Our target was the bacterial SsrA-binding protein: MSTLNRQARFDYTILETLEAGLVLTGAEVKSIRAGQVSLQDAFVKVRDGEAWLMNCHIAPYSQAADQTYEPTRARKLLLSKKEITSLGHKLATEGLALVPLKIYFTRNRAKVELGLGRGKKKYDKRESIKKRETERETRRKIGKKI

Our starting design was a 75-residue minibinder: SVMEKYRELLEQAKKEGDKELVKIAEKYIAAGESEEARMDALAIFLDYREKHKMSKELRKALDAAKEELEEAFLQ

Co-folded model of the target and the binder:
Amino acid sequence: MSTLNRQARFDYTILETLEAGLVLTGAEVKSIRAGQVSLQDAFVKVRDGEAWLMNCHIAPYSQAADQTYEPTRARKLLLSKKEITSLGHKLATEGLALVPLKIYFTRNRAKVELGLGRGKKKYDKRESIKKRETERETRRKIGKKI
Amino acid sequence: SVMEKYRELLEQAKKEGDKELVKIAEKYIAAGESEEARMDALAIFLDYREKHKMSKELRKALDAAKEELEEAFLQ
């Protein structure tokens, strides 16, 4: 079972991907397996030599869960020091973002596929839709094939 | 070892009167060495560090336990 961040590929041009481990409590693992997770607004922050998954929503698993549980708490990503250093540099100097593309399990360990990408401005997405509509109308009016 | 780091953390938490962290450390000492218990411990230690102010000594002990756990889980 995997959970996809469908919005990320709409918002970003993904240049590179890499896999990271994700540090979760046992309750959080259960919530993700039950599909109670959202990646839509999530992103990765590198600070103090550590990579953190921010704004990932994991619902509490049980009604008796700790009342202080925060569904969007920051969660540590497991990456080598070399990987964290390289990503930190790219994020700081190349104007890129690092976002989760999907969460999945391999041999009962939680993994996240991360996408290093360049943001698409809102007008860029609208221009792509507008261009497709304009091309369709032009084809119809002129009768040309593309 | 991971158990050695837990005991060092427990000792420092007792010294500073951090009753909540004492309970956490005792829980994971008692839980044993399963991968599941160790991942749970790592998650809880990281969350505690984010939410609480700590002395330099306590943070050092917590980070030592964290690093030992992370080393075990890196692929």

The site was built around target strands carrying R47, E50, W52, K76, L78 and R109, together with loop residues such as V23, L24 and T25. The binder faced it with its third and fourth helices. Nothing here was measured: the structures and the effects on binding were all computed. Each mutant was compared with the parent, meaning the best design up to that point.

We began with E to M at position 50, in the binder's third helix, where the glutamate formed a salt bridge with target R47 and lay against W52. The mutation was predicted to be neutral and was not kept. Methionine touched target W52 and A74, so nonpolar contact may have offset the lost charge pair.

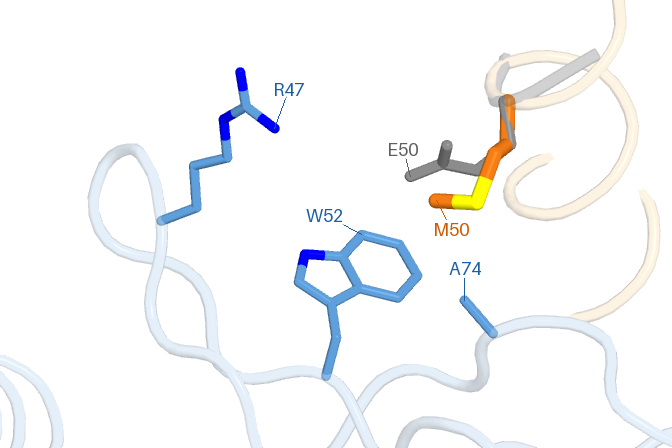
E to M at position 50 is shown near target R47, W52 and A74, with the old side chain gray, the new one orange and target residues blue. Dashes in these pictures mark polar contacts in a single prediction; the text follows the consensus of the predictions, so the two can differ.

Next came L to I at position 42, a third-helix leucine that rested on target V23. This mutant was a poorer predicted binder and could not be placed reliably on the target. Isoleucine is the same size but branches nearer the backbone, which may have suited the helix or the fit less well.

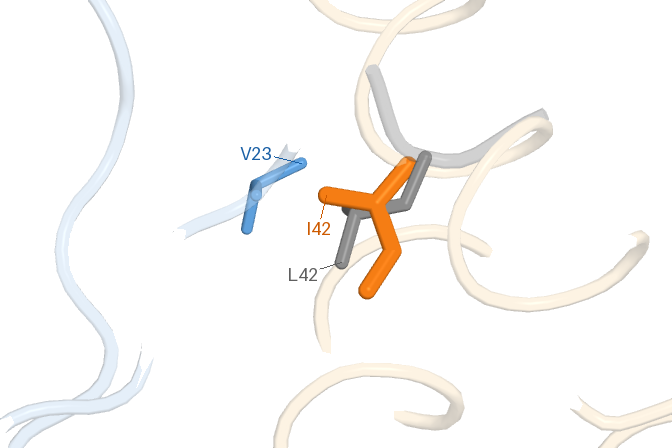
L to I at position 42 is shown beside target V23.

K to R at position 23 altered a second-helix lysine with no lasting contact to the target. It was predicted to be neutral, and the parent stayed. Arginine kept the charge and likewise stayed clear of the interface.

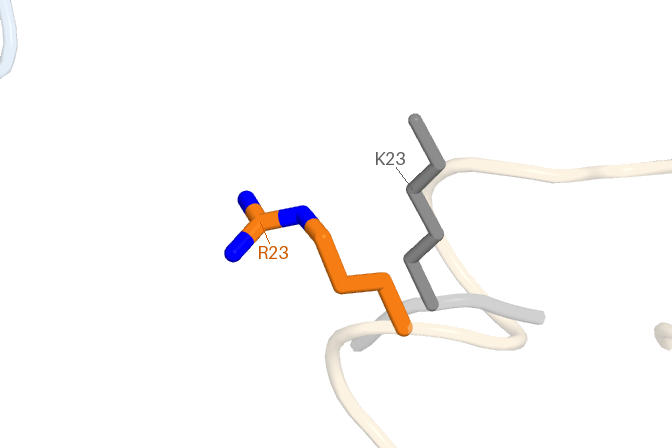
K to R at position 23 is shown with no target residue close enough to draw.

L to W at position 42 returned to the leucine on target V23. The prediction was strongly deleterious, with no dependable binding geometry. The large indole ring probably did not fit the space that leucine filled.

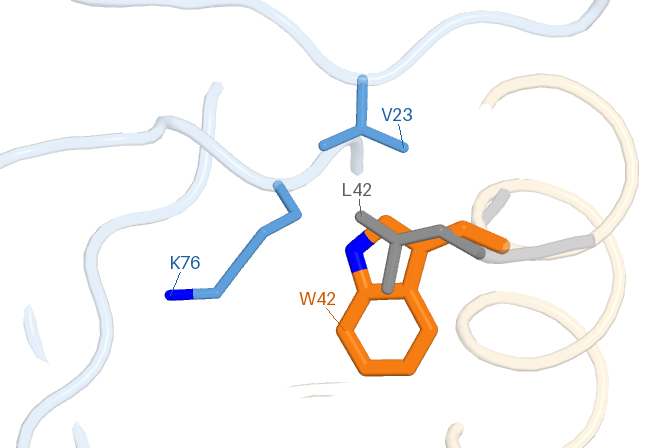
L to W at position 42 is shown with target V23 and K76.

K to L at position 51 replaced a third-helix lysine that hydrogen-bonded to the backbone of target T68. The result was a much poorer predicted binder whose placement was uncertain. Leucine cannot offer that bond, and this spot may need a long, charged side chain.

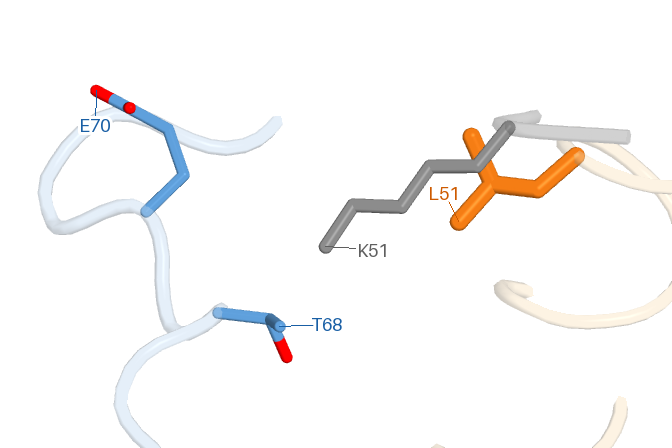
K to L at position 51 is shown with target T68 and E70.

On the same helix, R to Y at position 49 changed an arginine paired with the target's E50. This was predicted to be strongly deleterious, and no trustworthy complex emerged. A likely cause was the exchange of a flexible positive group for a rigid, uncharged ring beside an acid.

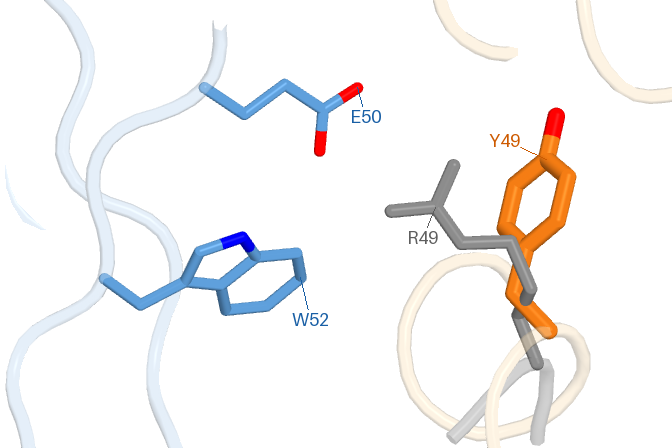
R to Y at position 49 is shown with target E50 and W52.

With L to E at position 42, the neighbor of target V23 became an acid. The mutant was a far poorer predicted binder, without a clear docking arrangement. Holding a charge against valine would presumably cost hydration and give little back.

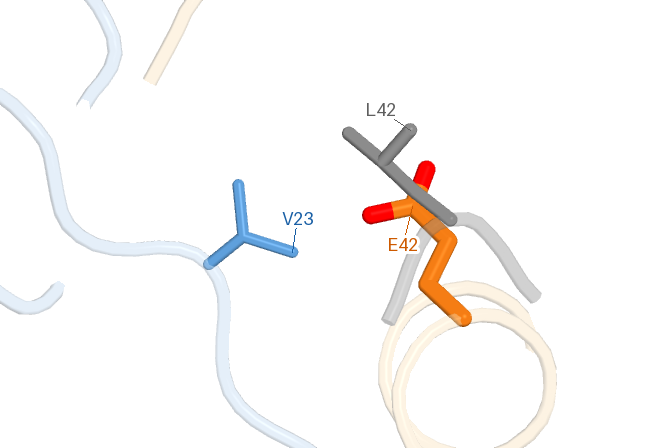
L to E at position 42 is shown near target V23, with the mutant laid onto the earlier design's pose.

S to G at position 34 fell in the binder loop just before the third helix, where serine had no regular partner on the target. It was predicted to be beneficial, and this mutant became the parent. Glycine made no stable contact either, but binder D47 gained a salt bridge to target R73. Glycine's backbone freedom may have let the helix settle differently, though the contacts did not establish that.

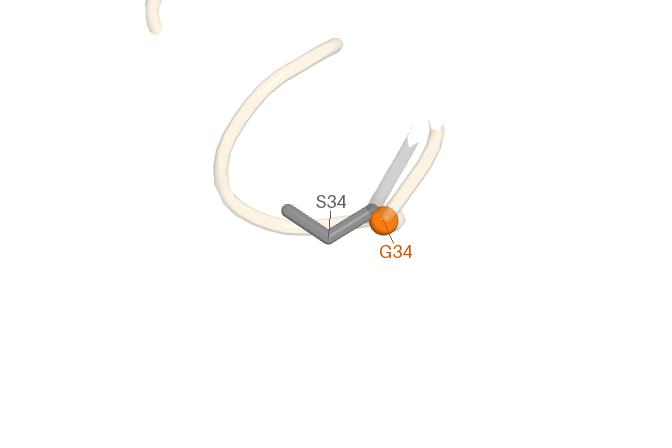
S to G at position 34 is shown with no target residue in drawing range.

D to L at position 40 changed a third-helix aspartate that touched target T25 and hydrogen-bonded to the backbone of G26. The prediction was strongly deleterious, and the binding mode was unresolved. Leucine's side chain cannot accept a hydrogen bond, so it may have left that backbone unsatisfied.

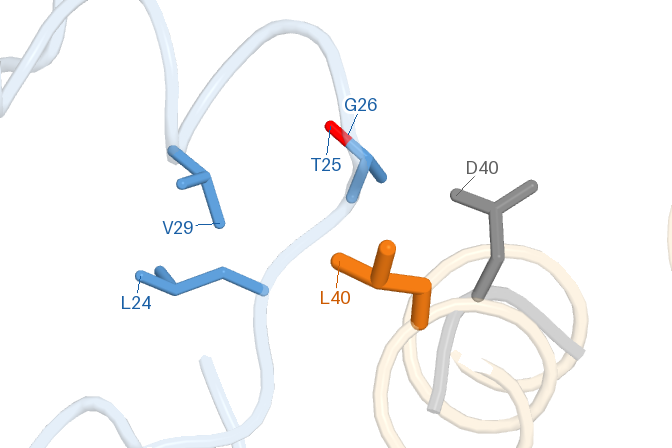
D to L at position 40 is shown with target L24, T25, G26 and V29.

E to M at position 50 then came up on the parent carrying G34, where the glutamate still met target R47 and W52. This time it was predicted to be deleterious. Methionine again touched target W52 and A74, so the contacts did not explain the difference. The cost of this trade apparently depended on the background.

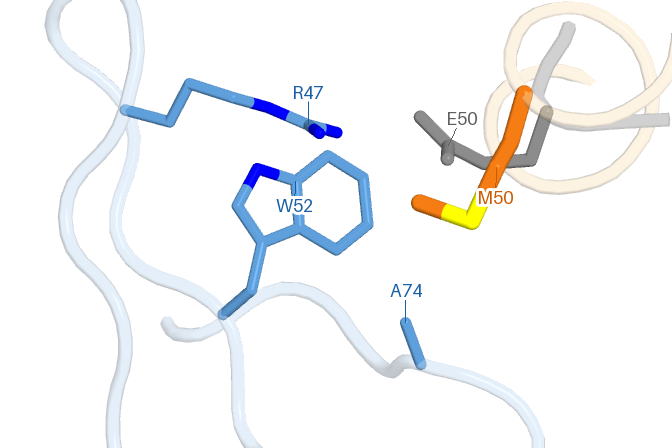
E to M at position 50 is shown with target R47, W52 and A74.

E to K at position 67 reversed a charge on the fourth helix that had no persistent target contact. It gave a poorer predicted binder. Lysine found no partner, while the binder's E70 now sat close to the target's E50. Repulsion between those acids may have contributed.

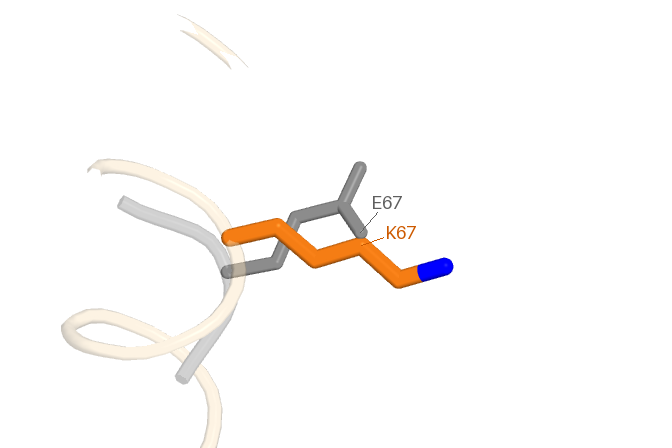
E to K at position 67 is shown with no target residue near enough to include.

M to F at position 39 concerned another third-helix residue resting on target V23. The mutation was predicted to be highly deleterious and left the binder's position in doubt. Both residues are hydrophobic, but a stiff ring may not have fitted where a flexible chain could.

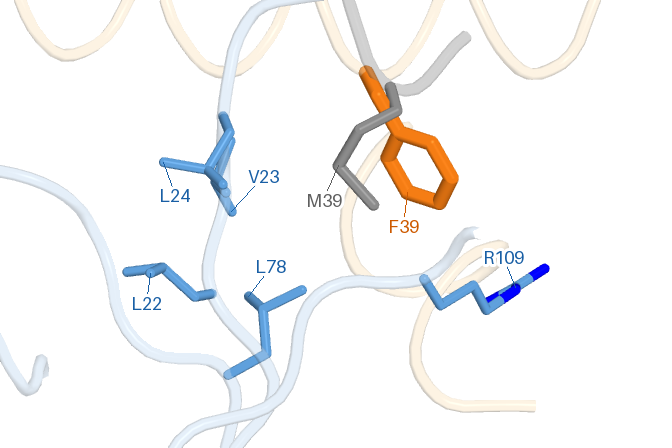
M to F at position 39 is shown with target L22, V23, L24, L78 and R109.

K to Q at position 51 replaced a lysine that, in this parent, only grazed target T68 and E70. The mutant was a poorer predicted binder. Glutamine held no contact, and the bridge from binder D47 to target R73 disappeared. Taken with the leucine result, this suggested that positive charge near the target's E70 mattered more than polarity alone.

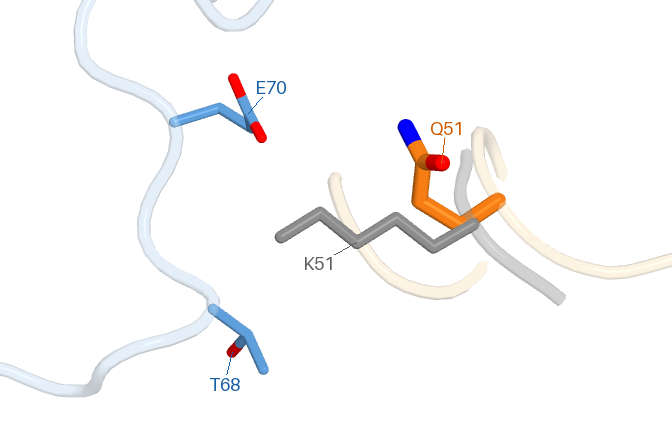
K to Q at position 51 is shown with target T68 and E70.

D to E at position 47 lengthened the third-helix acid that paired with target R73. It was predicted to be deleterious. Glutamate did not keep the bridge, and binder A43, I44 and E50 lost their respective contacts with target V23, T25 and W52. The extra carbon may have disturbed how the helix sat.

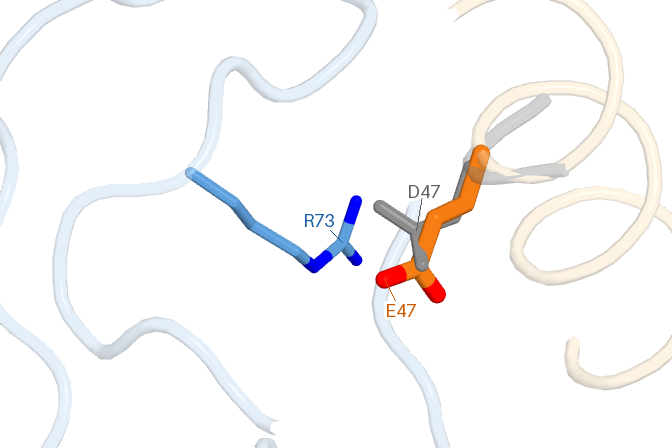
D to E at position 47 is shown beside target R73.

E to Q at position 50 put an amide in place of the acid facing target R47 and W52. This gave a poorer predicted binder. Glutamine still touched W52 but made no salt bridge. Binder E70 gained packing against target K76, while binder A43 left target V23 and binder D47 left target R73. The charge was probably useful here, although methionine had once replaced it at no apparent cost.

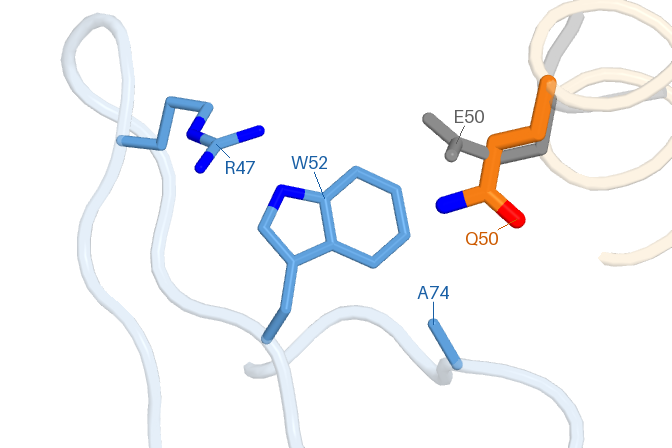
E to Q at position 50 is shown with target R47, W52 and A74.

D to E at position 40 lengthened the acid that met target T25 and the G26 backbone. It was predicted to be strongly beneficial, and the mutant, still carrying G34, became the parent. Glutamate kept both interactions. Binder M39 now reached target L78, and binder K66 packed against the target's E50 and escaped the like charge of target K76.

There were costs too: binder A43 left target T25, binder D63 approached the target's acidic E50, and binder D47 lost target R73, so that bridge was evidently dispensable. My reading is that the longer side chain preserved the backbone bond, as leucine could not, while letting the helices seat better.

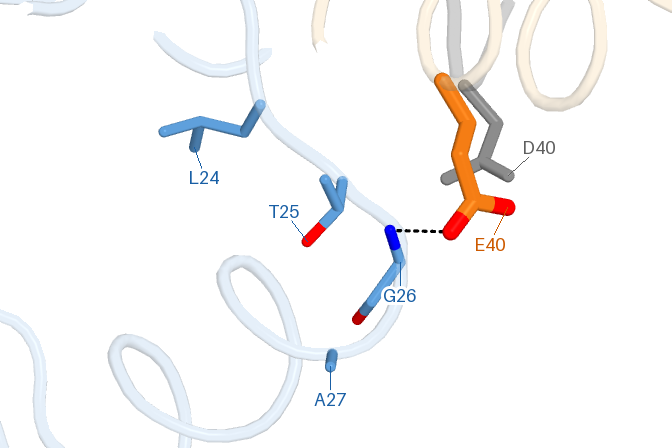
D to E at position 40 is shown with target L24, T25, G26 and A27.

L to S at position 42 put a small polar residue where leucine met target V23. It was a much poorer predicted binder, with no reliable orientation. Serine probably left the valine poorly covered. All the replacements here pointed to a need for both leucine's shape and its hydrophobicity.

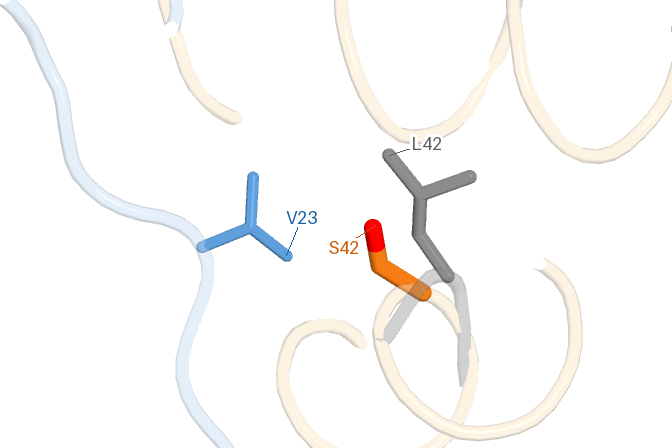
L to S at position 42 is shown beside target V23.

K to L at position 66 changed a fourth-helix lysine that lay against target E50 and K76 and formed a salt bridge with the former. The prediction was deleterious. Leucine did not engage the target, and packing shifted elsewhere: binder A43 moved from target V23 to T25, binder L46 and E70 gained contacts, and binder M39 and I44 lost some. Losing lysine's charge and reach was the likely cause.

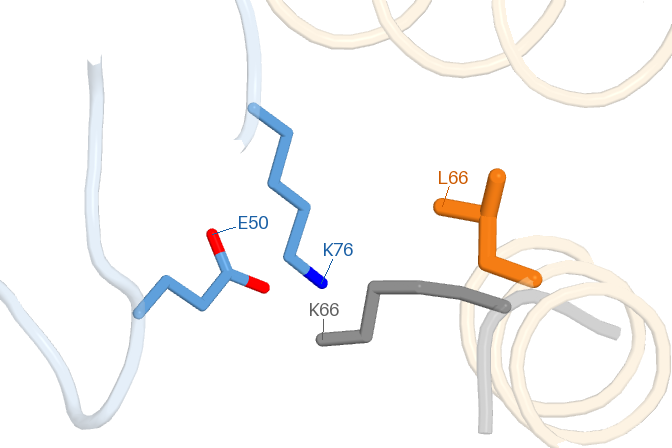
K to L at position 66 is shown with target E50 and K76.

F to L at position 73 altered a fourth-helix ring nestled among target G21, L78, R109 and K111, at a residue whose backbone also hydrogen-bonded to R109. The mutation was predicted to be strongly deleterious. The backbone bond survived, but the side-chain packing vanished. Binder A43 and I44 also lost contacts, and binder E50 lost its bridge to target R47. Leucine seemed too small to replace the broad aromatic face.

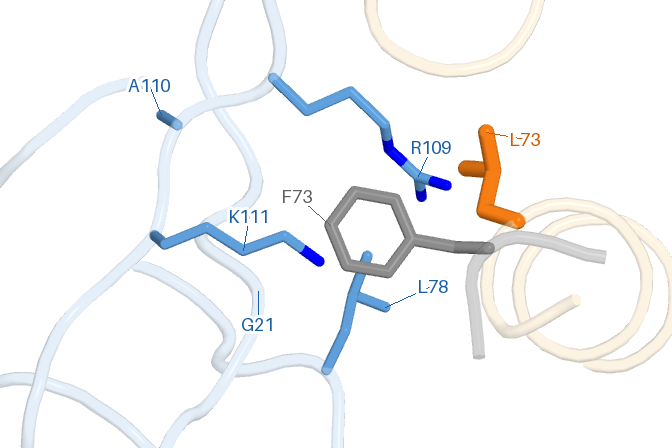
F to L at position 73 is shown with target G21, L78, R109, A110 and K111.

The best design therefore carried S to G at position 34 and D to E at position 40. It was a far better predicted binder than the starting design, with a confidently modelled interface.

Its sequence was: SVMEKYRELLEQAKKEGDKELVKIAEKYIAAGEGEEARMEALAIFLDYREKHKMSKELRKALDAAKEELEEAFLQ

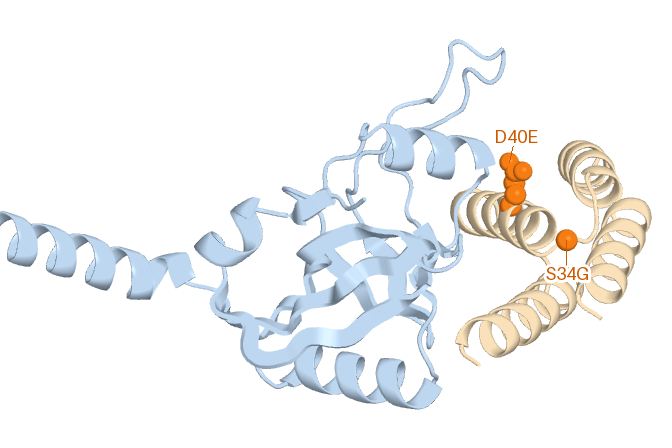
The whole final complex is shown with the target pale blue, the binder pale orange and the side chains that differ from the start as orange spheres.

So what did this target want? The predictions favored closely fitted nonpolar side chains: leucine at binder position 42 against target V23, methionine at 39 against target V23 and L78, and phenylalanine at 73 between target L78 and R109. At binder position 40 they favored an acid reaching the target's G26 backbone, with glutamate well ahead of aspartate, and in the preceding loop they favored glycine at 34.

Around that core, they favored complementary charges: binder R49 and K66 facing target E50, binder K51 facing target E70, and, less consistently, binder E50 facing target R47. Binder E35, L46, E70 and L74 also contacted the target but were never varied. The predictions argued against rings at binder positions 39, 42 and 49, a smaller residue at 73, and leucine in place of the charged side chains at 40, 51 and 66. They also gave no reason to assume that a conservative mutation was safe, since lengthening aspartate to glutamate was predicted to be beneficial at position 40 and deleterious at 47.